# Designing a nanobody against a Dabb family protein

The target, a Dabb family protein from Betaproteobacteria, possibly a single domain of it: MAIKHIVLVKFNGEASEGKIAELSKAFAELQFKIKGITAFEAGVNESPEGLNRGLTHAFVMSFVDGAARDAYLPHEQHQAFVSNLKPYLDDVLVVDYSL

The starting binder, a 122-residue nanobody: QVQLQESGGGLVQPGGSLTLSCAASGYDVIILTAGWFRQAPGKENEGVAAIDWDGDTDTYADSVKGRFTISRDNAKDTVYLRMNSLKPEDTAIYYCASLFQNKEKYSYTMYWGQGTQVTVSS

Co-folded model of the target and the binder:
């Protein structure tokens, strides 16, 4: 079963627009480094409803199956990316679901 | 609309060479990174090589280092994969992929080509 992995974040005051672009690109580039990733998209919240709870950016990554998602989480390239991302976050919400 | 057009696949003997190409077309987007993925029968899709559109940074899967070379022609919006010393385990459908930024919305999307078959068989 394919997996959607949805990451919503709130960047803190250390994150310039240039840094956010750099991190977004690095997140997308994990597809080239880690097996089983089948899609990526990202964007800035533009919902007018005010229901985003302060989370401003969305990243959506798809996996071929649950085993691929499970292997991705501890993967050293993913962990290195997380270490680069964390200093710039005030908050993060993650939702996974199967297709 | 962004489109990726692949070419160069085919049948080759072990030790042989092929060059894949992927031409990108579309308006109002910025190409950030392009690369190649492959999927062998019964296997996961895996990244093979990637290159930044404006930099010297290229990356390779360990299984292809020293044998494959990714390159780009920015004037033609085309990325190439030169594959040397091909082995039977390189048999797969090869997909071109490009990471595009929508310049008005700060959004990022990966677009994929249709795939081209590479078969390495003695």
């Amino acid at each position: 079963m394919a997996i959607k992995h949805i990451v919503l974040v709130k960047f803190n005051g250390e994150a310039s627009e240039g840094k956010i672009a750099e991190l977004s690109k690095a997140f997308a580039e994990l597809q080239f480094k880690i097996k089983g990733i089948t899609a990526f998209e990202a964007g800035v919240n533009e919902s007018p409803e005010g229901l985003n709870r302060g989370l401003t950016h969305a990243f959506v990554m798809s996996f071929v199956d649950g085993a691929a998602r499970d292997a991705y989480l501890p993967h050293e390239q993913h962990q290195a990316f997380v270490s680069n991302l964390k200093p710039y976050l005030d908050d993060v919400l993650v939702v996974d679901y199967s297709l | 609309q962004v489109q990726l057009q692949e070419s160069g696949g085919g049948l080759v003997q072990p030790g042989g060479s092929l060059t894949l190409s992927c031409a990108a077309s579309g308006y109002d987007v910025i190409i950030l990174t392009a690369g190649w993925f492959r999927q062998a029968p019964g296997k996961e899709n895996e990244g093979v090589a990637a290159i930044d559109w404006d930099g010297d940074t290229d990356t390779y899967a360990d299984s292809v280092k020293g044998r494959f070379t990714i390159s780009r022609d920015n004037a033609k919006d085309t990325v190439y994969l030169r594959m040397n010393s091909l082995k039977p385990e390189d048999t797969a459908i090869y997909y071109c992929a490009s990471l595009f930024q929508n310049k008005e919305k700060y959004s990022y999307t990966m677009y994929w080509g249709q795939g081209t078959q590479v078969t390495v068989s003695s």

The site combines a helical stretch of the target, including Ser24, Lys25, Ala28, Glu29, Gln31 and Phe32, with a strand that includes Phe40 through Val44. The nanobody meets it with all three CDR loops and part of its framework. Residues are numbered sequentially along each chain, without an antibody numbering scheme.

Every structure and every effect on binding described here is computed, not measured. Each trial makes one or more substitutions in the best binder so far, called the reference, and is compared with it.

Trial 1. The substitution p.Tyr108Asn alters a CDR3 residue that rests against the target's Ser24 and Ala42 and forms a backbone hydrogen bond with Ala42. The predicted effect is negative, and the starting design remains the reference. The variant cannot be placed reliably on the target. Asparagine has the same backbone groups to offer, so the likely loss is the ring that lies between helix and strand.

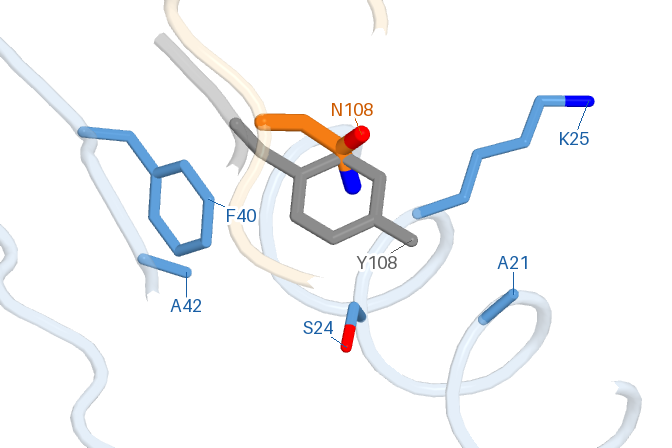
The site of p.Tyr108Asn, with the variant laid onto the earlier pose, the old side chain in gray, the new one in orange, and target Ala21, Ser24, Lys25, Phe40 and Ala42 in blue. Dashes in these pictures mark polar contacts in a single prediction; the discussion ignores those that don't recur across predictions.

Trial 2. In CDR1, p.Gly35Asp adds a charged side chain where glycine only grazes the target's Phe32. The calculation strongly disfavors it and finds no dependable binding arrangement. There may be little room here, and a carboxylate is a poor neighbor for a hydrophobic ring.

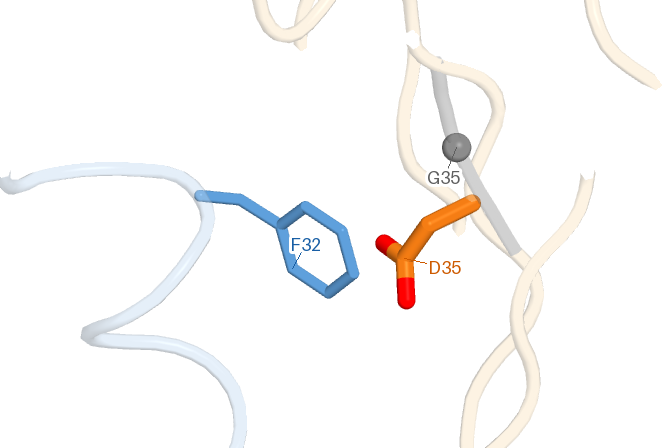
The p.Gly35Asp substitution beside target Phe32.

Trial 3. The substitution p.Leu32Phe enlarges a CDR1 residue that leans on the target's Lys25. It is predicted to impair binding, and the position of the binder becomes uncertain. Leucine suits the hydrocarbon stem of a lysine, while a broad, rigid ring may fit that space less easily.

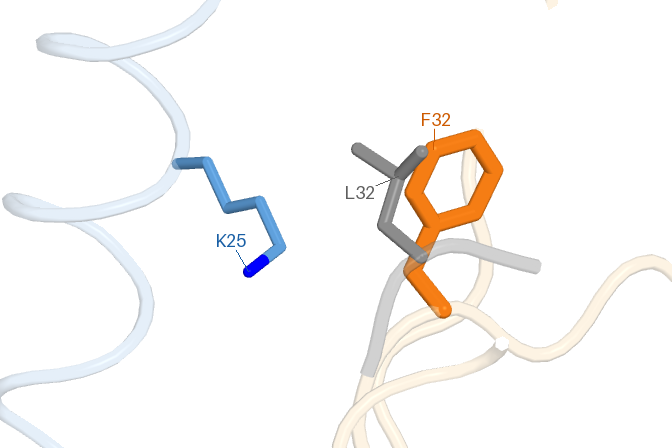
The p.Leu32Phe substitution with target Lys25.

Trial 4. Next comes p.Gln101Tyr, at a CDR3 position with no consistent contact to the target. The predicted effect is strongly positive, and the variant becomes the reference. The tyrosine makes no lasting contact either, so the interface does not explain the gain. An influence on the shape of the loop is one possibility.

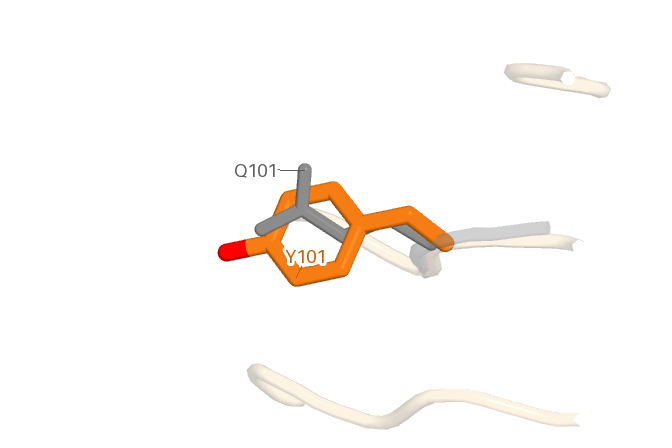
The p.Gln101Tyr substitution, with no target residue close enough to be drawn.

Trial 5. This trial combines p.Ala50Lys/p.Ala97Leu/p.Leu99Gln/p.Tyr106Gln. Ala50 in CDR2 sits against the target's Phe32. In CDR3, Ala97 brushes that same ring, Leu99 contacts Ala28, and Tyr106 skims Ala42, Gly43 and Val44. The set is computed to be highly unfavorable, with no trustworthy model of the complex. Crowding Phe32 or putting polar groups into nonpolar contacts could be responsible, but no single substitution can be blamed.

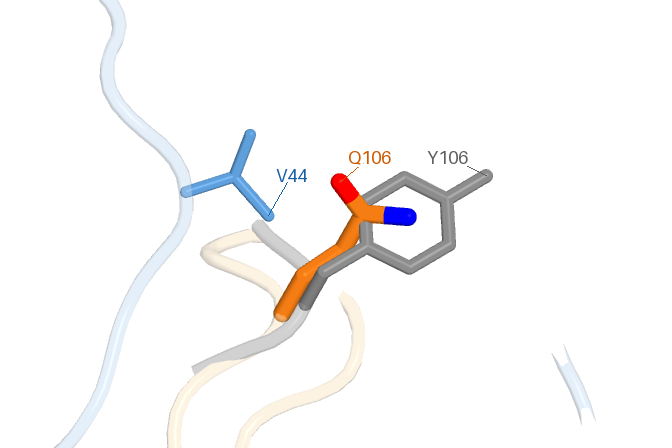
The p.Tyr106Gln substitution near target Val44.

Trial 6. With p.Ser107Phe, a large ring replaces a small CDR3 side chain that lightly touches the target's Ala42 and Gly43. Predicted binding is much impaired, and the model settles on no clear placement. The loop runs close to the target strand here, so the ring may disturb its approach.

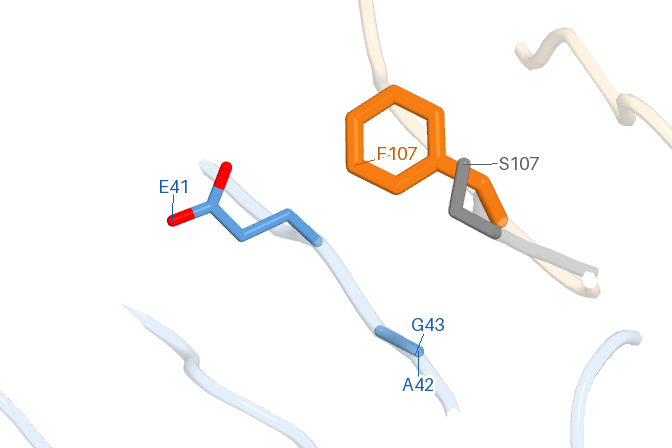
The p.Ser107Phe substitution alongside target Glu41, Ala42 and Gly43.

Trial 7. The substitutions are p.Leu32Met/p.Tyr106Phe/p.Tyr108Phe/p.Thr109Gly. Leu32 contacts the target's Lys25, Tyr108 lies against Ser24 and Ala42, and Tyr106 and Thr109 lightly flank the strand, the latter at Phe40 and Glu41. The calculation disfavors the combination. Met32 still meets Lys25, and Gly109 still grazes Phe40. Phe106 nestles against the target's Ile20, Ala21, Gly43, Val44 and His57, while Phe108 keeps the backbone bond and adds Ala21 and Lys25. Wider contact is evidently not enough. Glycine may loosen the loop, or the lost hydroxyls may matter, but these effects cannot be separated.

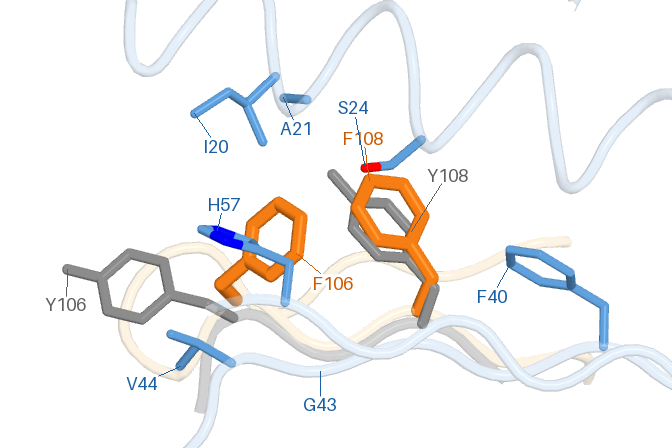
The p.Tyr108Phe and p.Tyr106Phe substitutions among target Ile20, Ala21, Ser24, Phe40, Gly43, Val44 and His57.

Trial 8. In CDR1, p.Thr33Tyr replaces a residue that hydrogen-bonds to the target's Glu29 and lies against both Glu29 and Phe32. The predicted effect is negative. Tyrosine keeps both neighbors, and the binder's Leu99 gains contact with the target's Phe40, but the hydrogen bond disappears. Threonine probably holds its hydroxyl at a distance that suits the carboxylate, which the much longer tyrosine cannot reproduce.

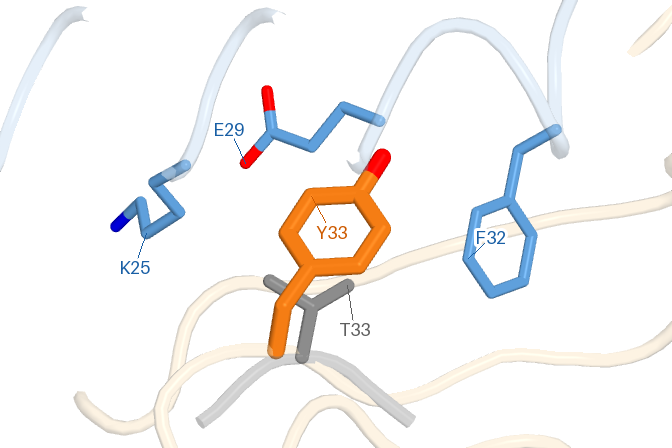
The p.Thr33Tyr substitution with target Lys25, Glu29 and Phe32.

Trial 9. Here p.Thr33Leu/p.Asp52Leu/p.Tyr106Arg/p.Ser107Gly are made together. Thr33 bonds to the target's Glu29, and Asp52 in CDR2 forms a salt bridge with Lys25 while sitting near the like-charged Glu29. Tyr106 and Ser107 skim the strand. The variant is predicted to impair binding. Leu33 stays against Glu29 and Phe32 without a hydrogen bond, and Leu52 loses hold of the target. Arg106 meets Val44, Gly107 remains a light contact, and Leu99 again reaches Phe40. The lost polar links plausibly outweigh any relief of charge repulsion, though no substitution is isolated.

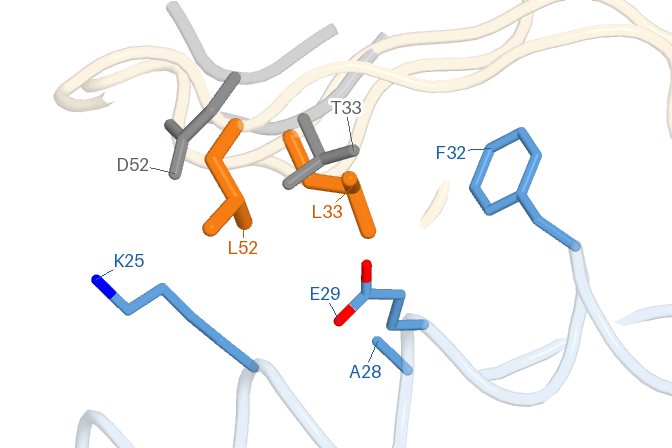
The p.Thr33Leu and p.Asp52Leu substitutions facing target Lys25, Ala28, Glu29 and Phe32.

Trial 10. On its own, p.Ser107Gly removes the small side chain beside the target's Ala42 and Gly43. The result is computed to be very unfavorable, and no reliable complex emerges. Since both phenylalanine and glycine fare badly, serine may help set the loop's shape while taking little space. The same glycine accompanied a milder loss in trial 9, so its effect appears to depend on context.

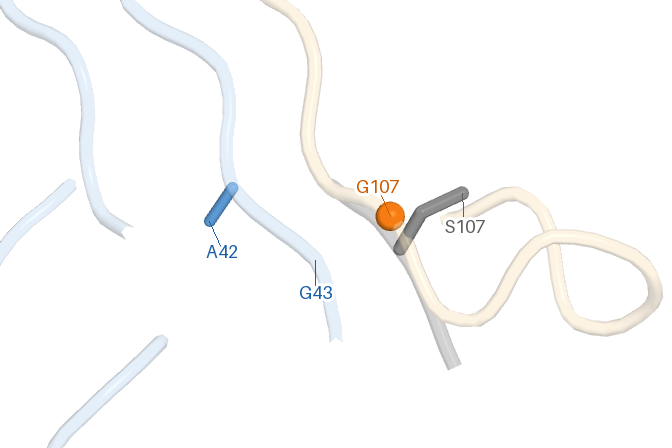
The p.Ser107Gly substitution beside target Ala42 and Gly43.

Trial 11. The substitution p.Met110Ser shortens a CDR3 residue that lies against the target's Gln31 and Phe32 and forms a backbone hydrogen bond with Phe40. The predicted effect is about neutral, so the reference stays. Serine keeps that bond and adds hydrogen bonds to Gln31 and the Phe40 backbone, while the binder's Tyr108 gains contact with Phe40. These gains seem to balance the lost hydrophobic packing.

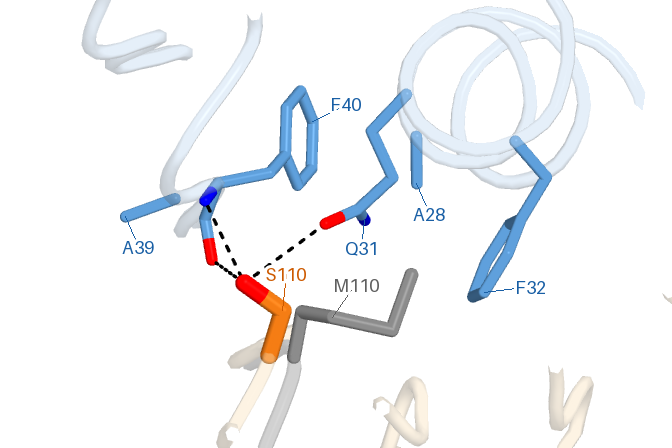
The p.Met110Ser substitution among target Ala28, Gln31, Phe32, Ala39 and Phe40.

Trial 12. With p.Tyr108Trp, a larger aromatic group takes the place against the target's Ser24 and Ala42. The calculation disfavors it by a wide margin. Tryptophan retains those contacts and the backbone bond, and also reaches Ala21, Lys25 and Phe40. The contacts alone do not explain the loss, although the larger ring system may strain the fit.

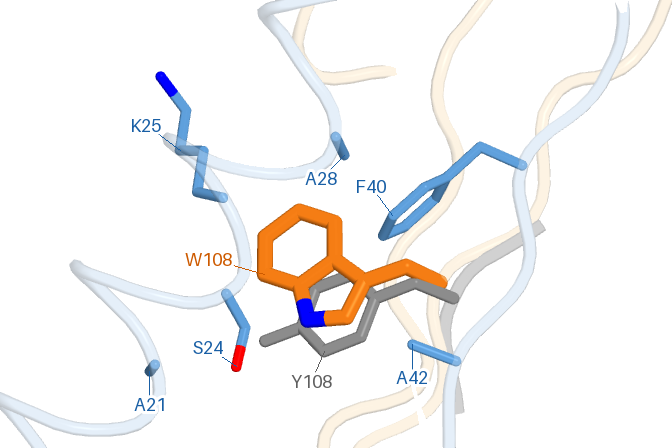
The p.Tyr108Trp substitution surrounded by target Ala21, Ser24, Lys25, Ala28, Phe40 and Ala42.

Trial 13. The substitution p.Leu32Phe returns at the contact with the target's Lys25, now in a binder carrying Tyr101. Its predicted effect is strongly negative, and again the placement is uncertain. Seeing a loss in both backgrounds supports the idea that the ring fits this spot poorly.

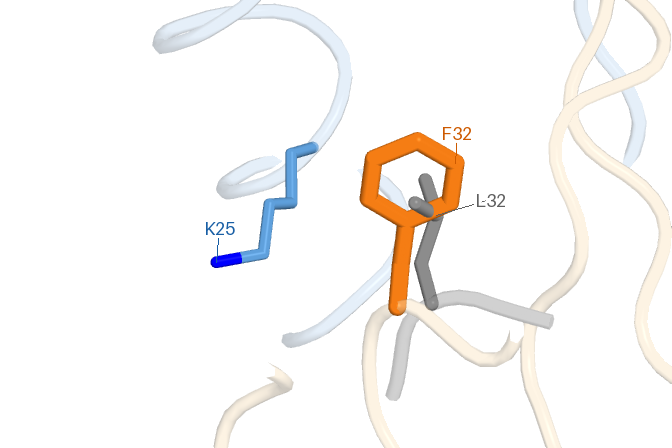
The p.Leu32Phe substitution next to target Lys25.

Trial 14. This set is p.Thr33His/p.Gly35Arg/p.Leu99Tyr/p.Tyr108His. Thr33 bonds to the target's Glu29, Gly35 grazes Phe32, Leu99 contacts Ala28, and Tyr108 lies against Ser24 and Ala42. Together the substitutions are predicted to impair binding severely, and they yield no credible arrangement. Added bulk along the helix may prevent a close approach, but the individual contributions are unknown.

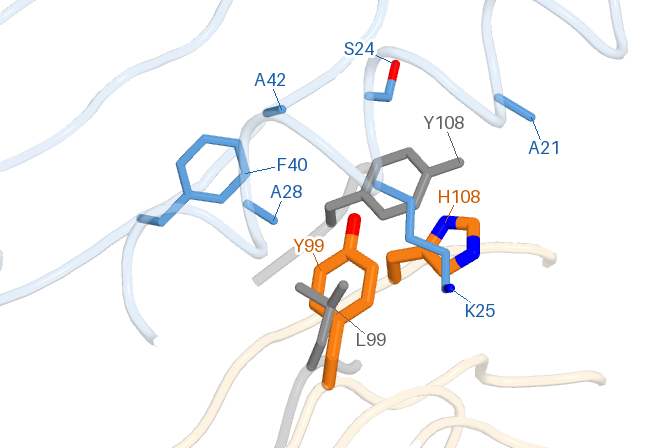
The p.Tyr108His and p.Leu99Tyr substitutions, with the variant laid onto the earlier pose, near target Ala21, Ser24, Lys25, Ala28, Phe40 and Ala42.

Trial 15. The substitution p.Tyr108Val puts a short, branched side chain in place of the ring against the target's Ser24 and Ala42. It is computed to be highly unfavorable. Valine preserves the backbone bond and touches Ser24 and Phe40, but no longer packs against Ala42. With smaller polar, smaller nonpolar and larger aromatic replacements all disfavored, the position seems to need tyrosine's particular shape and perhaps its hydroxyl.

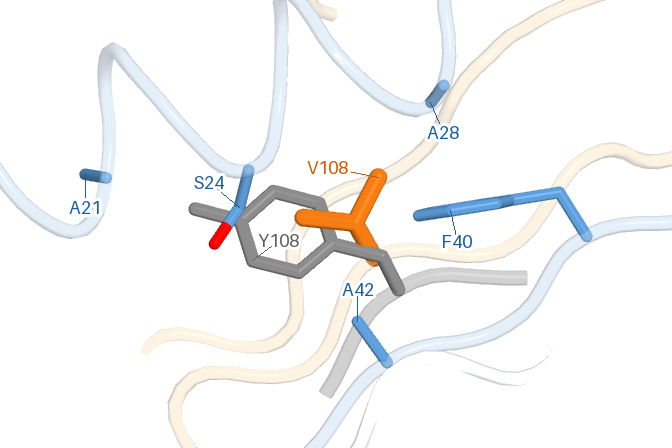
The p.Tyr108Val substitution with target Ala21, Ser24, Ala28, Phe40 and Ala42.

Trial 16. In CDR1, p.Gly35Tyr introduces a ring where glycine just reaches the target's Phe32. The calculation strongly disfavors the variant. Tyr35 hydrogen-bonds to Glu29 and presses against Glu29 and Phe32, but the binder's Leu32 no longer packs against Lys25, nor Thr33 against Glu29 and Phe32. The new side chain appears to displace its neighbors. Together with the aspartate and arginine variants, this suggests that glycine is useful for the space it leaves.

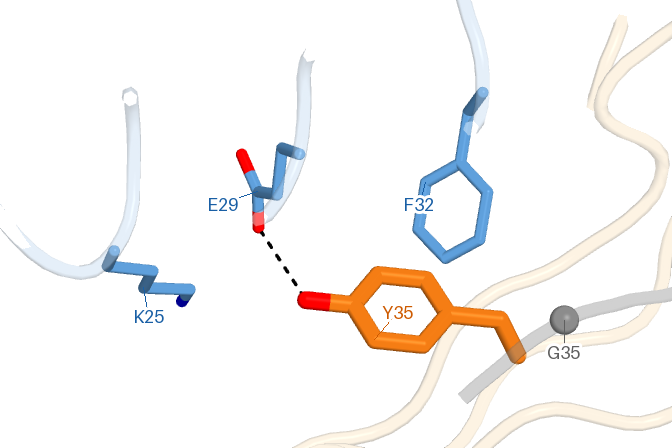
The p.Gly35Tyr substitution with target Lys25, Glu29 and Phe32.

Trial 17. With p.Met110Ile, a branched side chain replaces the methionine that contacts the target's Gln31 and Phe32 and bonds to the Phe40 backbone. This is predicted to improve binding and is carried into the reference. Isoleucine keeps those interactions and also packs against Phe40. In the framework, Glu44 gains a salt bridge with the target's Lys35, while Phe37 loses contact with Gln31. Isoleucine is hydrophobic and favors an extended backbone, which may suit a position paired with a strand and flanked by phenylalanines.

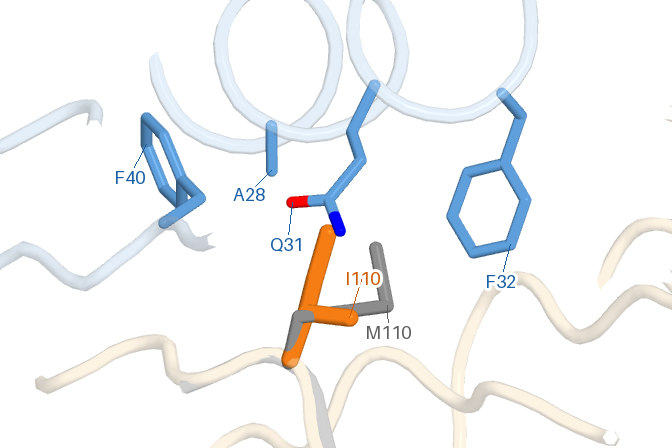
The p.Met110Ile substitution among target Ala28, Gln31, Phe32 and Phe40.

Trial 18. The substitution p.Thr109Lys lengthens a CDR3 residue that only brushes the target's Phe40 and Glu41. The predicted effect is positive, and the lysine joins the reference. It lies along Glu41 and forms a salt bridge with it. The gain probably comes from giving that acidic side chain a positive partner long enough to reach it.

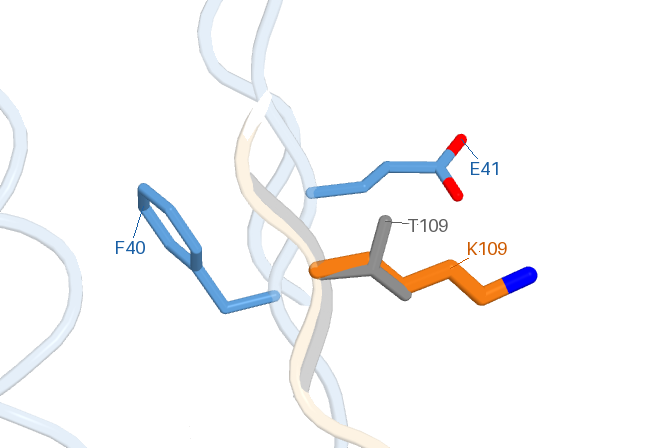
The p.Thr109Lys substitution beside target Phe40 and Glu41.

Trial 19. This trial combines p.Val29Gly/p.Ile31Tyr/p.Lys105Thr/p.Tyr106Asp. Val29 and Ile31 in CDR1 and Lys105 in CDR3 have no persistent contact with the target, while Tyr106 skims Ala42, Gly43 and Val44. The calculation favors the set, which becomes the reference. Asp106 rests against Val44, and the other new residues also lack a lasting contact. That does little to explain the gain, and the credit belongs to the group as a whole.

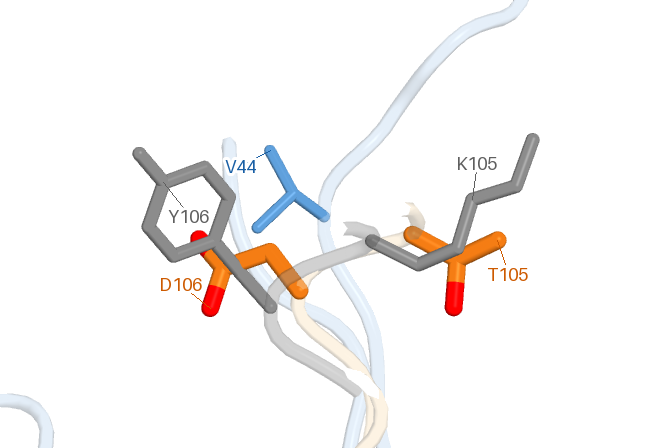
The p.Tyr106Asp and p.Lys105Thr substitutions with target Val44.

The best design overall is the variant from trial 19: QVQLQESGGGLVQPGGSLTLSCAASGYDGIYLTAGWFRQAPGKENEGVAAIDWDGDTDTYADSVKGRFTISRDNAKDTVYLRMNSLKPEDTAIYYCASLFYNKETDSYKIYWGQGTQVTVSS

It carries p.Val29Gly/p.Ile31Tyr/p.Gln101Tyr/p.Lys105Thr/p.Tyr106Asp/p.Thr109Lys/p.Met110Ile. Its predicted binding is far better than that of the starting design, and its interface is modelled with confidence. In that model, Ile110 also touches the target's Ala28, and framework Trp112 hydrogen-bonds to the backbone of the target's Thr38. The Glu44 salt bridge from trial 17 is no longer seen.

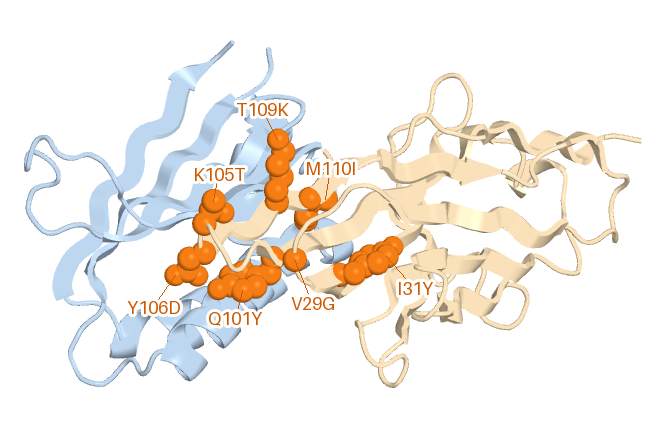
The final complex, with the target in pale blue, the binder in pale orange, and side chains that differ from the start as orange spheres.

Along the target's strand, the predictions favor a CDR3 whose backbone bonds to Ala42 and Phe40 through binder positions 108 and 110. They favor serine at 107, tyrosine at 108, lysine at 109 to pair with the target's Glu41, and a branched hydrophobic residue, isoleucine, at 110. Tyr101 brings a large predicted gain without a direct contact, while the substitutions at 29, 31, 105 and 106 are supported only together.

Along the helix, the favored designs keep Leu32 against the target's Lys25, the short hydroxyl side chain of Thr33 at Glu29, and Gly35 to leave room near Phe32. They also retain Phe37 and Ala50 against Phe32, the Asp52 salt bridge to Lys25, and Leu99 against Ala28, though none of those residues is tested alone. The predictions argue against rings at binder positions 32, 33 and 35, a charge at 35, phenylalanine or glycine at 107, and resizing Tyr108, even when the replacement touches more of the target.